Researcher: The target is an archaeal Lrp/AsnC family transcriptional regulator.

Target sequence: MSADSSPAGRSYVLVEVEPGKEEYVIPQLRKMPNVTMVDFVHGDYDVVCVLEGPVRDVDRTVIEIRRIPYIRRTVTLTAFKARLK

Starting antibody Fv, numbered sequentially along each chain: VH: EVQLQESGPSLVKPSQTLSLTCSVTGDSVSRYWWSWIRKFPGNKLEYMGYINNVGSTGYHPSLKSRISITRDTSKNQYYLQLNSVTTEDTATYYCASSGLYVWGAGTTVTVSS VL: DIVLTQSPATLSVTPGDSVSLSCRASQSVLLYLHWYQQKSHESPRLLIKYANQLESGIPSRFSGSGSGTDFTLSINSVETEDFGMYFCQQDINEIDTFGGGTKLEIK

Computed backbone of the complex, before any changes:
């Protein structure tokens, strides 16, 4: 029996990018601290980042993401288990 | 604020394994992408590879048969192993952070008889 | 496989001169081009990231411009502490490459 090494927390950061500038932003987002996945999405936002790690480290990274040129806004959705009955 | 320090042998014999340690202070090794870069005599720089924030690695194609990059989050260190070295591996080896663009001071390794 | 070609290889100037250093990429790196200074016996020092973003603590006489394949580092009024080697680095993909460097030396 081995200890679980999974990250402590997960957050989804929704990113709105200036039209036509998505490729300028994606390579930098992929290498941001705590970022484990970056996807293009359709809808009100253009990109979704998955961040994993302690909340304080994730928060620091989100601040840095907001400073990237061509990013217009972000929304952070912090995950926790949904419980049914 | 983040500081990197390379350590390891300065002389390695041909056919042996070169092992280097990078000690990281100022932040957690688990947060960032970390790399090894070497500078050959004549000032050519080669990006050897990385270990990312989830522990996955990527290596320069010319090295992938003999390179290994690992980390120990409890010691806040990451490591280079380069197997079967030859005199052409003589270089100054740097550890570096991709996300912060910060480098260590470098350590010179000579591969010789 | 992205080759970065720096020019000139050596630039001899008098303090107070303004200079430009070139880095050209063999294919587009968008804005993923960074500039370093390396003085003798020191680690590389980041000057400019993402083509034109001046790093905190770097004097404002340094500036970067360009995108895609053609990039320039400019030094307005060179000071004596500016002499040394200058490298460009690209990191658009997972495996980075570096330029061959430009040596800035006193005339």
């Amino acid at each position: 029996m081995s200890a679980d090494s999974s990250p402590a927390g997960r957050s989804y950061v929704l990113v709105e990018v200036e039209p036509g500038k998505e490729e300028y932003v994606i390579p930098q987002l992929r290498k941001m601290p705590n970022v484990t996945m970056v996807d293009f999405v359709h809808g009100d936002y253009d990109v979704v980042c998955v961040l994993e790690g302690p909340v304080r480290d994730v928060d620091r990274t989100v601040i840095e993401i907001r400073r990237i040129p061509y990013i217009r806004r972000t929304v952070t959705l912090t995950a926790f288990k949904a419980r049914l009955k | 604020e983040v500081q990197l320090q390379e350590s390891g042998p300065s002389l390695v014999k041909p056919s042996q394994t070169l092992s280097l340690t990078c000690s990281v202070t100022g932040d957690s090794v688990s947060r960032y992408w970390w790399s090894w870069i070497r500078k050959f005599p004549g000032n050519k720089l080669e990006y050897m590879g990385y270990i990312n924030n989830v522990g996955s690695t990527g290596y320069h194609p010319s090295l992938k048969s003999r390179i290994s990059i690992t980390r120990d989050t409890s010691k806040n260190q990451y490591y280079l192993q380069l197997n079967s070295v030859t005199t052409e591996d003589t270089a100054t080896y740097y550890c570096a952070s991709s996300g912060l663009y910060v480098w260590g001071a470098g350590t010179t390794v000579t591969v010789s008889s | 496989d992205i080759v970065l070609t720096q020019s000139p290889a050596t630039l001899s100037v008098t303090p107070g001169d303004s200079v430009s250093l070139s880095c050209r990429a063999s294919q587009s790196v968008l804005l993923y081009l960074h500039w370093y200074q390396q003085k003798s016996h020191e680690s590389p020092r980041l000057l400019i990231k993402y083509a034109n973003q001046l790093e905190s603590g770097i004097p404002s006489r340094f500036s970067g411009s360009g995108s895609g394949t053609d990039f320039t580092l400019s030094i307005n009024s060179v000071e004596t502490e500016d002499f040394g080697m200058y490298f460009c680095q690209q990191d658009i993909n997972e495996i980075d490459t570096f330029g061959g460097g430009t040596k800035l030396e006193i005339k």

Modeller: Every structure and binding effect here is inferred by computation, not measured.

Researcher: What does light Y32->V do in CDR-L1?

Modeller: This mutant is predicted to bind more weakly than the start. The tyrosine lies against Y24, P27 and Q28 on a target helix and hydrogen-bonds to the backbone there. Valine reaches only P27, and a new salt bridge from light D96 to target K31 apparently cannot make up the loss.

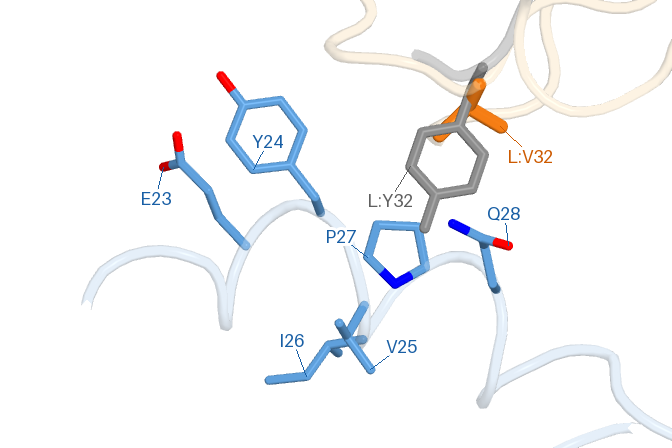
Light Y32->V beside target Y24, P27 and Q28, with the old side chain gray, the new one orange and the target blue. Dashes in these pictures mark polar contacts in a single prediction; some don't hold up in repeat predictions, and the text doesn't count them.

Researcher: And light Y32->F with light E94->D?

Modeller: The pair is predicted to bind more tightly and becomes the incumbent. Phenylalanine gives up the hydrogen bonds but still covers target Y24, P27 and Q28, so the hydroxyl looks dispensable. In CDR-L3, the shorter aspartate forms a salt bridge with target R30, where glutamate had no lasting partner. This mutant cannot divide the credit between them.

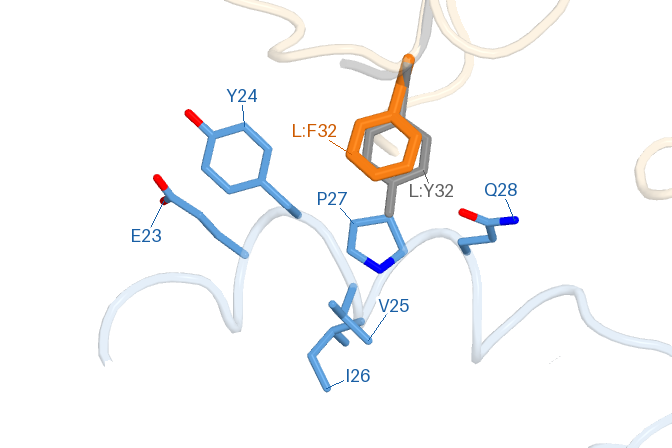
Light Y32->F near target Y24, P27 and Q28.

Researcher: What about heavy R31->M with light L30->V, Y50->F and D91->E?

Modeller: Predicted binding is about level, so the incumbent stays. Methionine rests on target N34 but loses arginine's hydrogen bonds to N34 and T61. As the pose shifts, valine trades target E23 for Y70, phenylalanine moves from Q28 to R67, I68 and P69, and glutamate pairs with K31. Gains and losses may cancel.

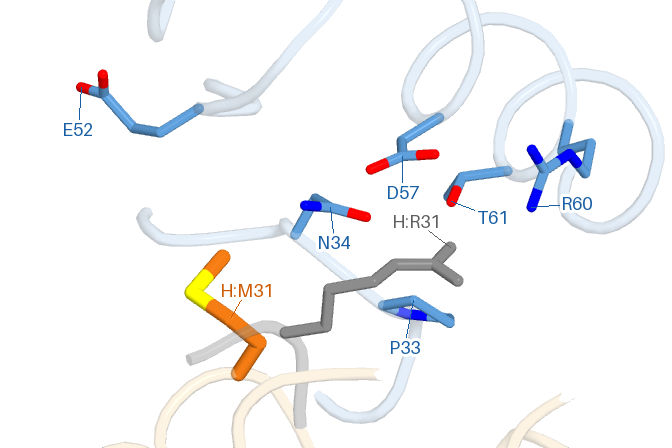
Heavy R31->M near target N34, D57, R60 and T61.

Researcher: Heavy R31->N and light I92->L?

Modeller: No real change is predicted. Asparagine keeps only the backbone-to-backbone hydrogen bond with target N34, which needs no particular side chain. It loses the other contacts but also removes a positive charge near target R60. In a shifted pose, leucine meets target Y24, whereas isoleucine only grazed P27.

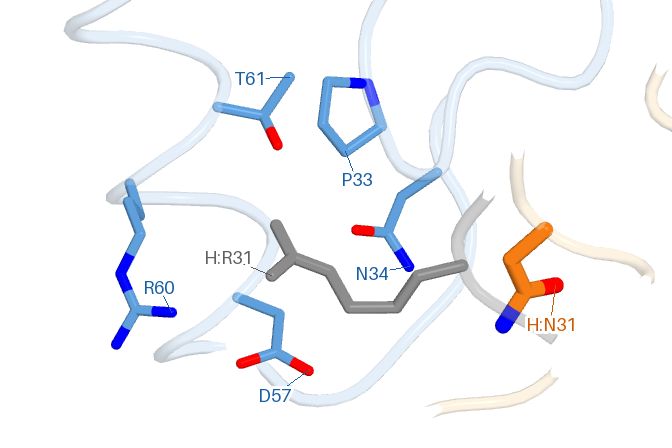
Heavy R31->N near target N34, D57 and T61.

Researcher: Suppose heavy G26->I, D27->W and R31->D come with light D91->W.

Modeller: The mutant is expected to bind about as well as the incumbent. In CDR-H1, isoleucine and tryptophan find no stable partner, and aspartate only brushes target N34. The pose moves, with light W91 lying against target K31 and hydrogen-bonding to Q28 through the backbone. Heavy R31 seems replaceable despite its many contacts.

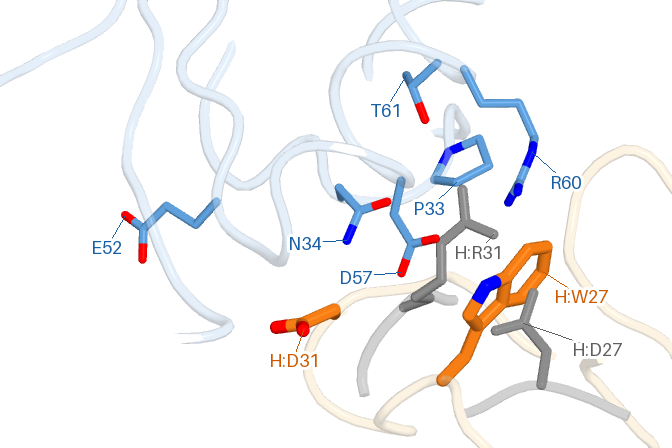
Heavy R31->D and D27->W near target N34, D57 and R60.

Researcher: How about heavy W33->D with light L30->G, Y50->I and D91->K?

Modeller: It is predicted to bind much more weakly and is set aside. No reliable pose emerges, so new contacts cannot be read. The edits shrink side chains that touched target K31, Y24 and Q28, and put a positive charge where light D91 adjoined K31. Any of these could contribute.

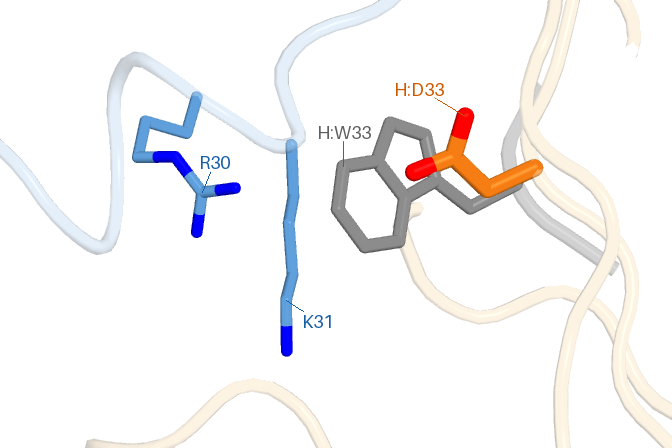
Heavy W33->D, laid onto the earlier design's pose, beside target R30 and K31.

Researcher: Light F32->V with light D96->Q?

Modeller: Binding is predicted to hold steady. Valine again reaches only target P27, and glutamine loses the salt bridge to K31. However, light D91 takes over that bridge and light Q53 hydrogen-bonds to target Q28. Such compensation may explain why valine is tolerated here but not in the starting design.

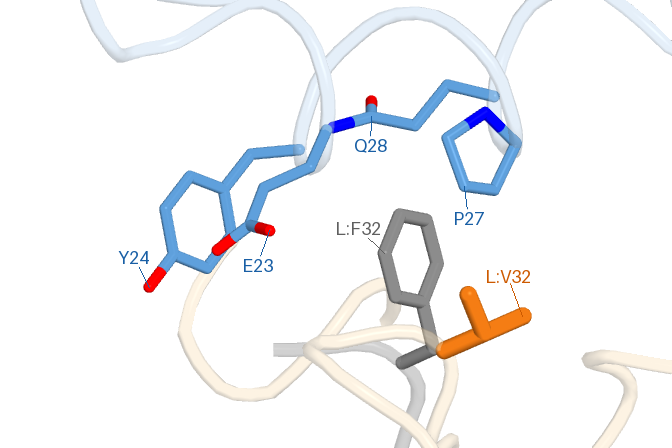
Light F32->V beside target Y24, P27 and Q28.

Researcher: What does light L31->M do alone?

Modeller: It leaves predicted binding essentially unchanged and is not kept. Methionine leans on target Y24 just as leucine does, one hydrophobic side chain standing in for another.

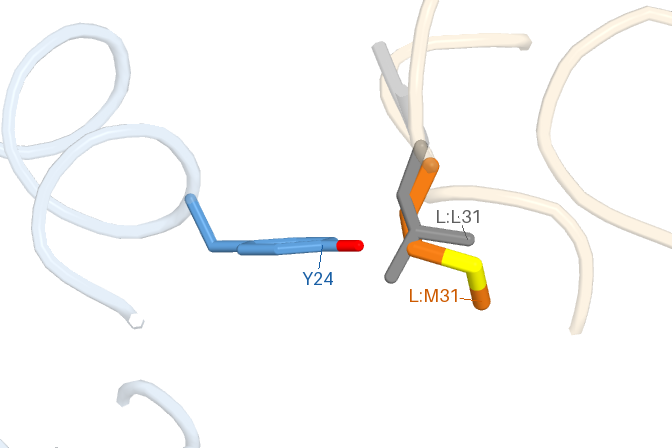
Light L31->M beside target Y24.

Researcher: And light D94->Q?

Modeller: That mutant is predicted to bind more weakly, so aspartate stays. Neutral glutamine loses the salt bridge with target R30 and finds nothing else. Since glutamate also made no lasting contact, both charge and short reach probably matter here.

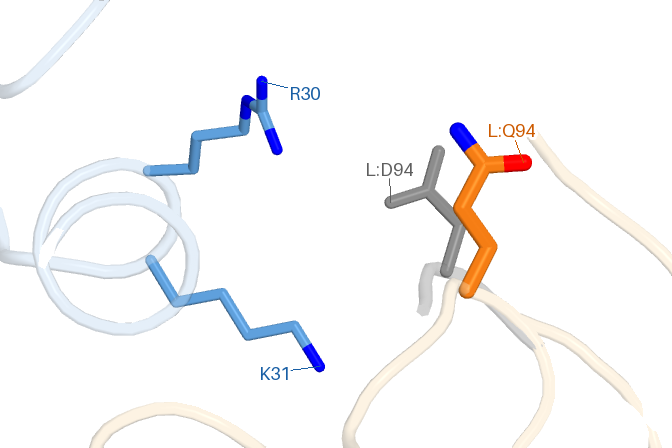
Light D94->Q near target R30 and K31.

Researcher: What happens with heavy N53->V in CDR-H2?

Modeller: We have a new incumbent, predicted to bind more tightly. Asparagine hydrogen-bonds to the backbone of target V35, while valine sits against neighbouring N34. A compact nonpolar group may suit this loop because it costs less to strip of water.

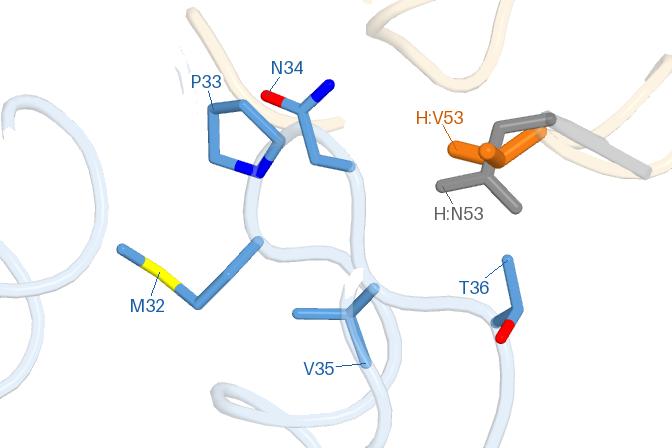
Heavy N53->V beside target N34 and V35.

Researcher: Light Y50->W, in CDR-L2?

Modeller: The prediction is a tie, and tyrosine stays. Tyrosine rests on target Q28, whereas tryptophan hydrogen-bonds to it and spreads across R67, I68 and P69. The contacts do not explain why the wider coverage brings no gain.

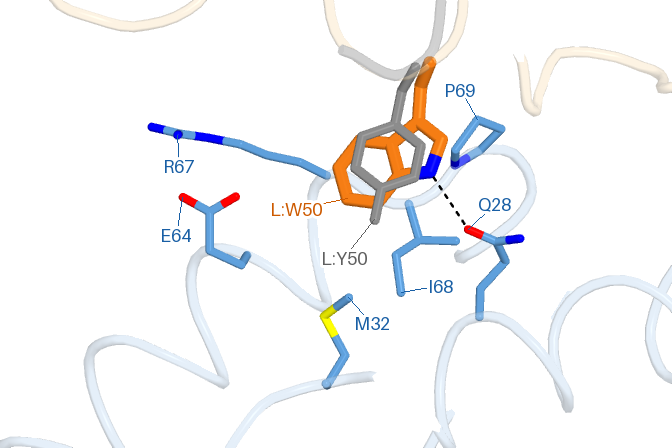
Light Y50->W near target Q28, R67, I68 and P69, with the old binder laid onto the new pose.

Researcher: Heavy S30->T with heavy S56->N?

Modeller: Predicted binding hardly moves. Neither position holds a contact with the target before or after these mild polar swaps.

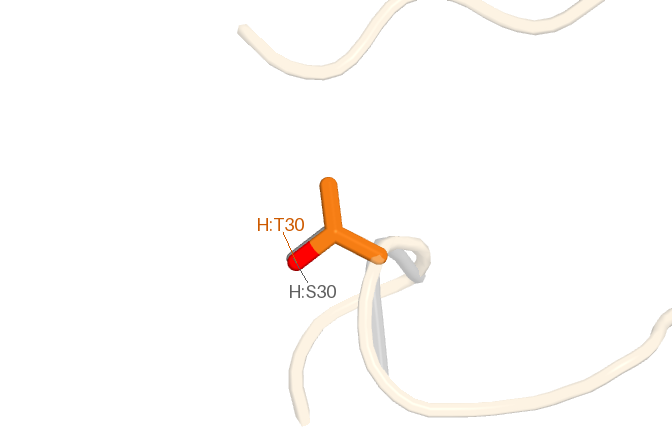
Heavy S30->T, with no target residue close enough to draw.

Researcher: What about light I92->L by itself?

Modeller: It is predicted to bind much like the incumbent. Leucine sits more fully against target P27 than isoleucine does, but that small hydrophobic contact seems to add little.

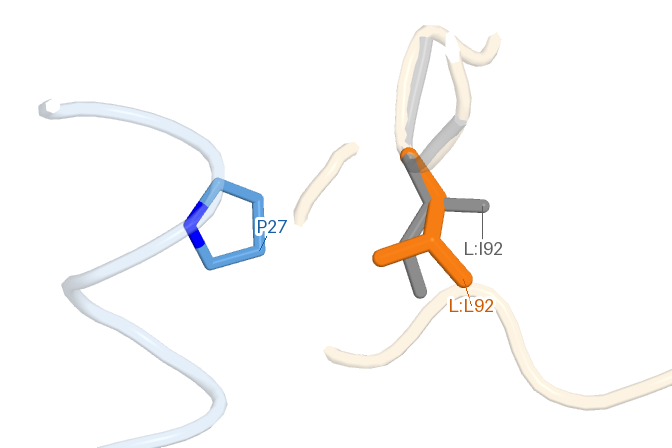
Light I92->L beside target P27.

Researcher: Take heavy W34->R and S56->N with light L30->G and L31->M.

Modeller: Together they are predicted to bind more tightly, and all are carried forward. Glycine gives up leucine's hold on target E23 and Y24, and the pose shifts. Light M31 leaves Y24 for the target loop at P69 and Y70, with a backbone hydrogen bond to Y70. Light F32 gains target I68 but loses P27, light S28 hydrogen-bonds to Y24, and heavy D27 loses its salt bridge to R60.

Neither edited heavy position makes a steady target contact. Methionine alone was neutral earlier, so glycine may be letting CDR-L1 settle differently, but no edit can be singled out.

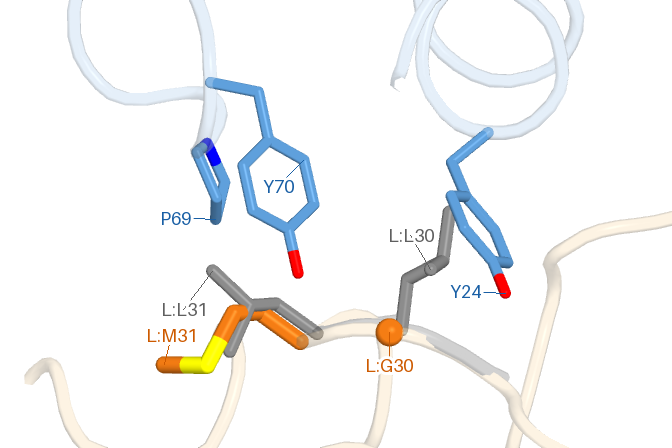
Light L31->M and L30->G near target Y24, P69 and Y70, with the old binder laid onto the new pose.

Researcher: Heavy S98->D and G99->D with light V29->T and Y50->F?

Modeller: This mutant is predicted to bind far more weakly and is dropped. The contacts reveal little: phenylalanine keeps tyrosine's place on target R67, I68 and P69, and threonine skims Y24 as valine did. Neither CDR-H3 aspartate pairs with target K31, which the old residues brushed. Adjacent unpaired charges, or the loss of glycine's flexibility, may be costly.

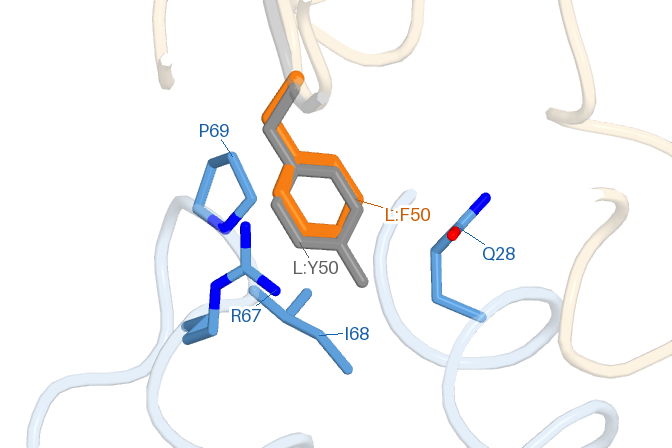
Light Y50->F near target R67, I68 and P69.

Researcher: Heavy Y32->F?

Modeller: No appreciable difference is predicted. Either ring lies against target P33, so the hydroxyl seems unimportant.

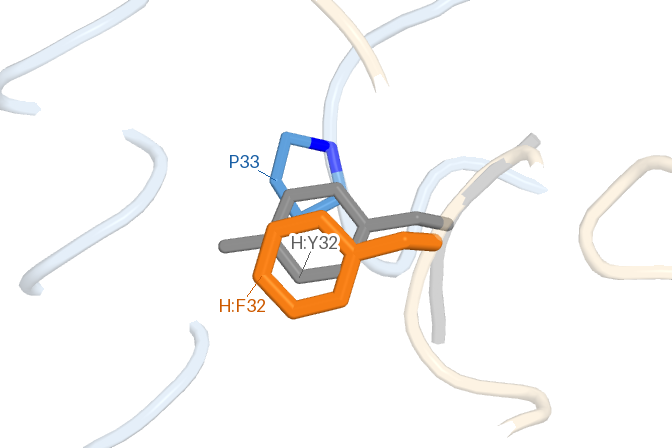
Heavy Y32->F beside target P33.

Researcher: What of heavy W33->D with light Q53->D?

Modeller: The incumbent stands, as this pair is predicted to bind more weakly. Tryptophan covers target R30 and K31 and hydrogen-bonds to the R30 backbone, while aspartate scarcely reaches them despite its complementary charge. Light D53 swaps a hydrogen bond to the target R67 backbone for a salt bridge with R67. Light D94 loses target R30 and light S28 loses Y24, so the cost may be spread around.

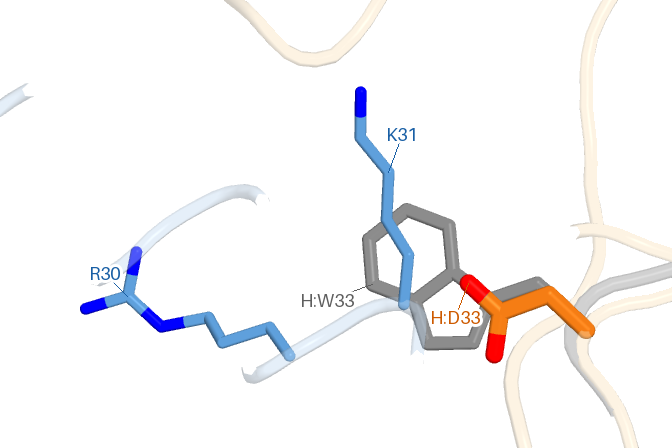
Heavy W33->D beside target R30 and K31.

Researcher: And heavy W33->Q?

Modeller: Predicted binding is about the same, and tryptophan stays. Glutamine still lies along target K31, though the contacts with R30 go, including light D94's salt bridge. Neither the ring nor that bridge looks indispensable in this setting.

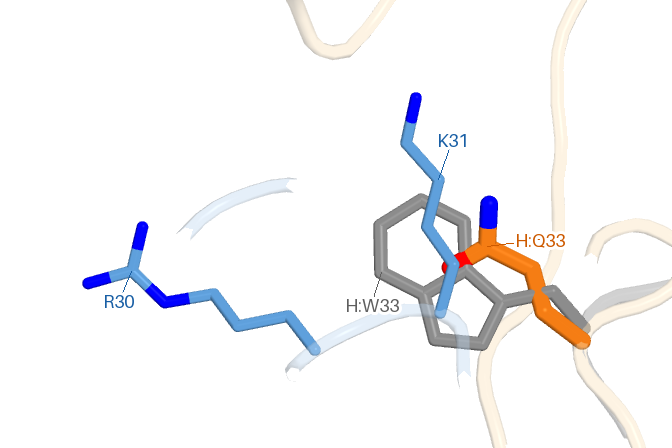
Heavy W33->Q beside target R30 and K31.

Researcher: Which design is best overall?

Modeller: The one carrying heavy W34->R, N53->V and S56->N with light L30->G, L31->M, Y32->F and E94->D. It is predicted to bind far more tightly than the start, with a confidently modelled interface.

Final sequence: VH: EVQLQESGPSLVKPSQTLSLTCSVTGDSVSRYWRSWIRKFPGNKLEYMGYINVVGNTGYHPSLKSRISITRDTSKNQYYLQLNSVTTEDTATYYCASSGLYVWGAGTTVTVSS VL: DIVLTQSPATLSVTPGDSVSLSCRASQSVGMFLHWYQQKSHESPRLLIKYANQLESGIPSRFSGSGSGTDFTLSINSVETEDFGMYFCQQDINDIDTFGGGTKLEIK

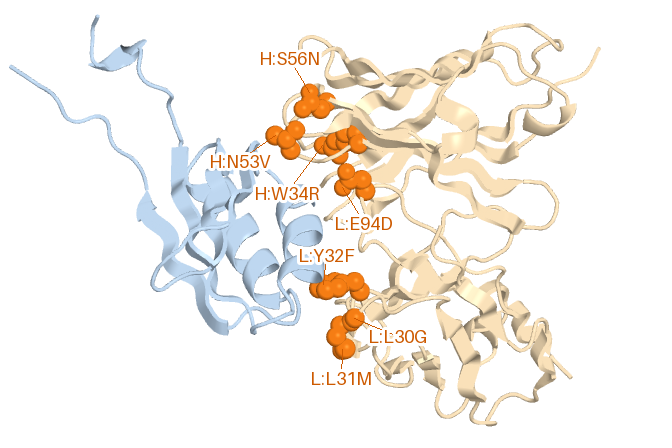
The final complex, with the target pale blue, the binder pale orange and side chains that differ from the start as orange spheres.

Researcher: What does this target want from a binder?

Modeller: The predictions favor nonpolar cover over target Y24, Q28 and the I68 to Y70 loop, supplied by phenylalanine at light 32, methionine at light 31 next to glycine at light 30, and an aromatic ring at light 50. Target R30 and K31 suit acidic partners in CDR-L3, notably aspartates at light 94 and 96, plus a neutral side chain at heavy 33 long enough to lie along K31. By the target loop at P33 and N34, they favor a ring at heavy 32 and valine at heavy 53, while heavy 31 is permissive.

They argue against shrinking light 32 without compensation or neutralizing light 94. Mutants with aspartate at heavy 33, aspartates at heavy 98 and 99, or lysine at light 91 are also predicted to bind more weakly, though always alongside other edits. An acidic residue seems to help only where it is placed to reach its partner.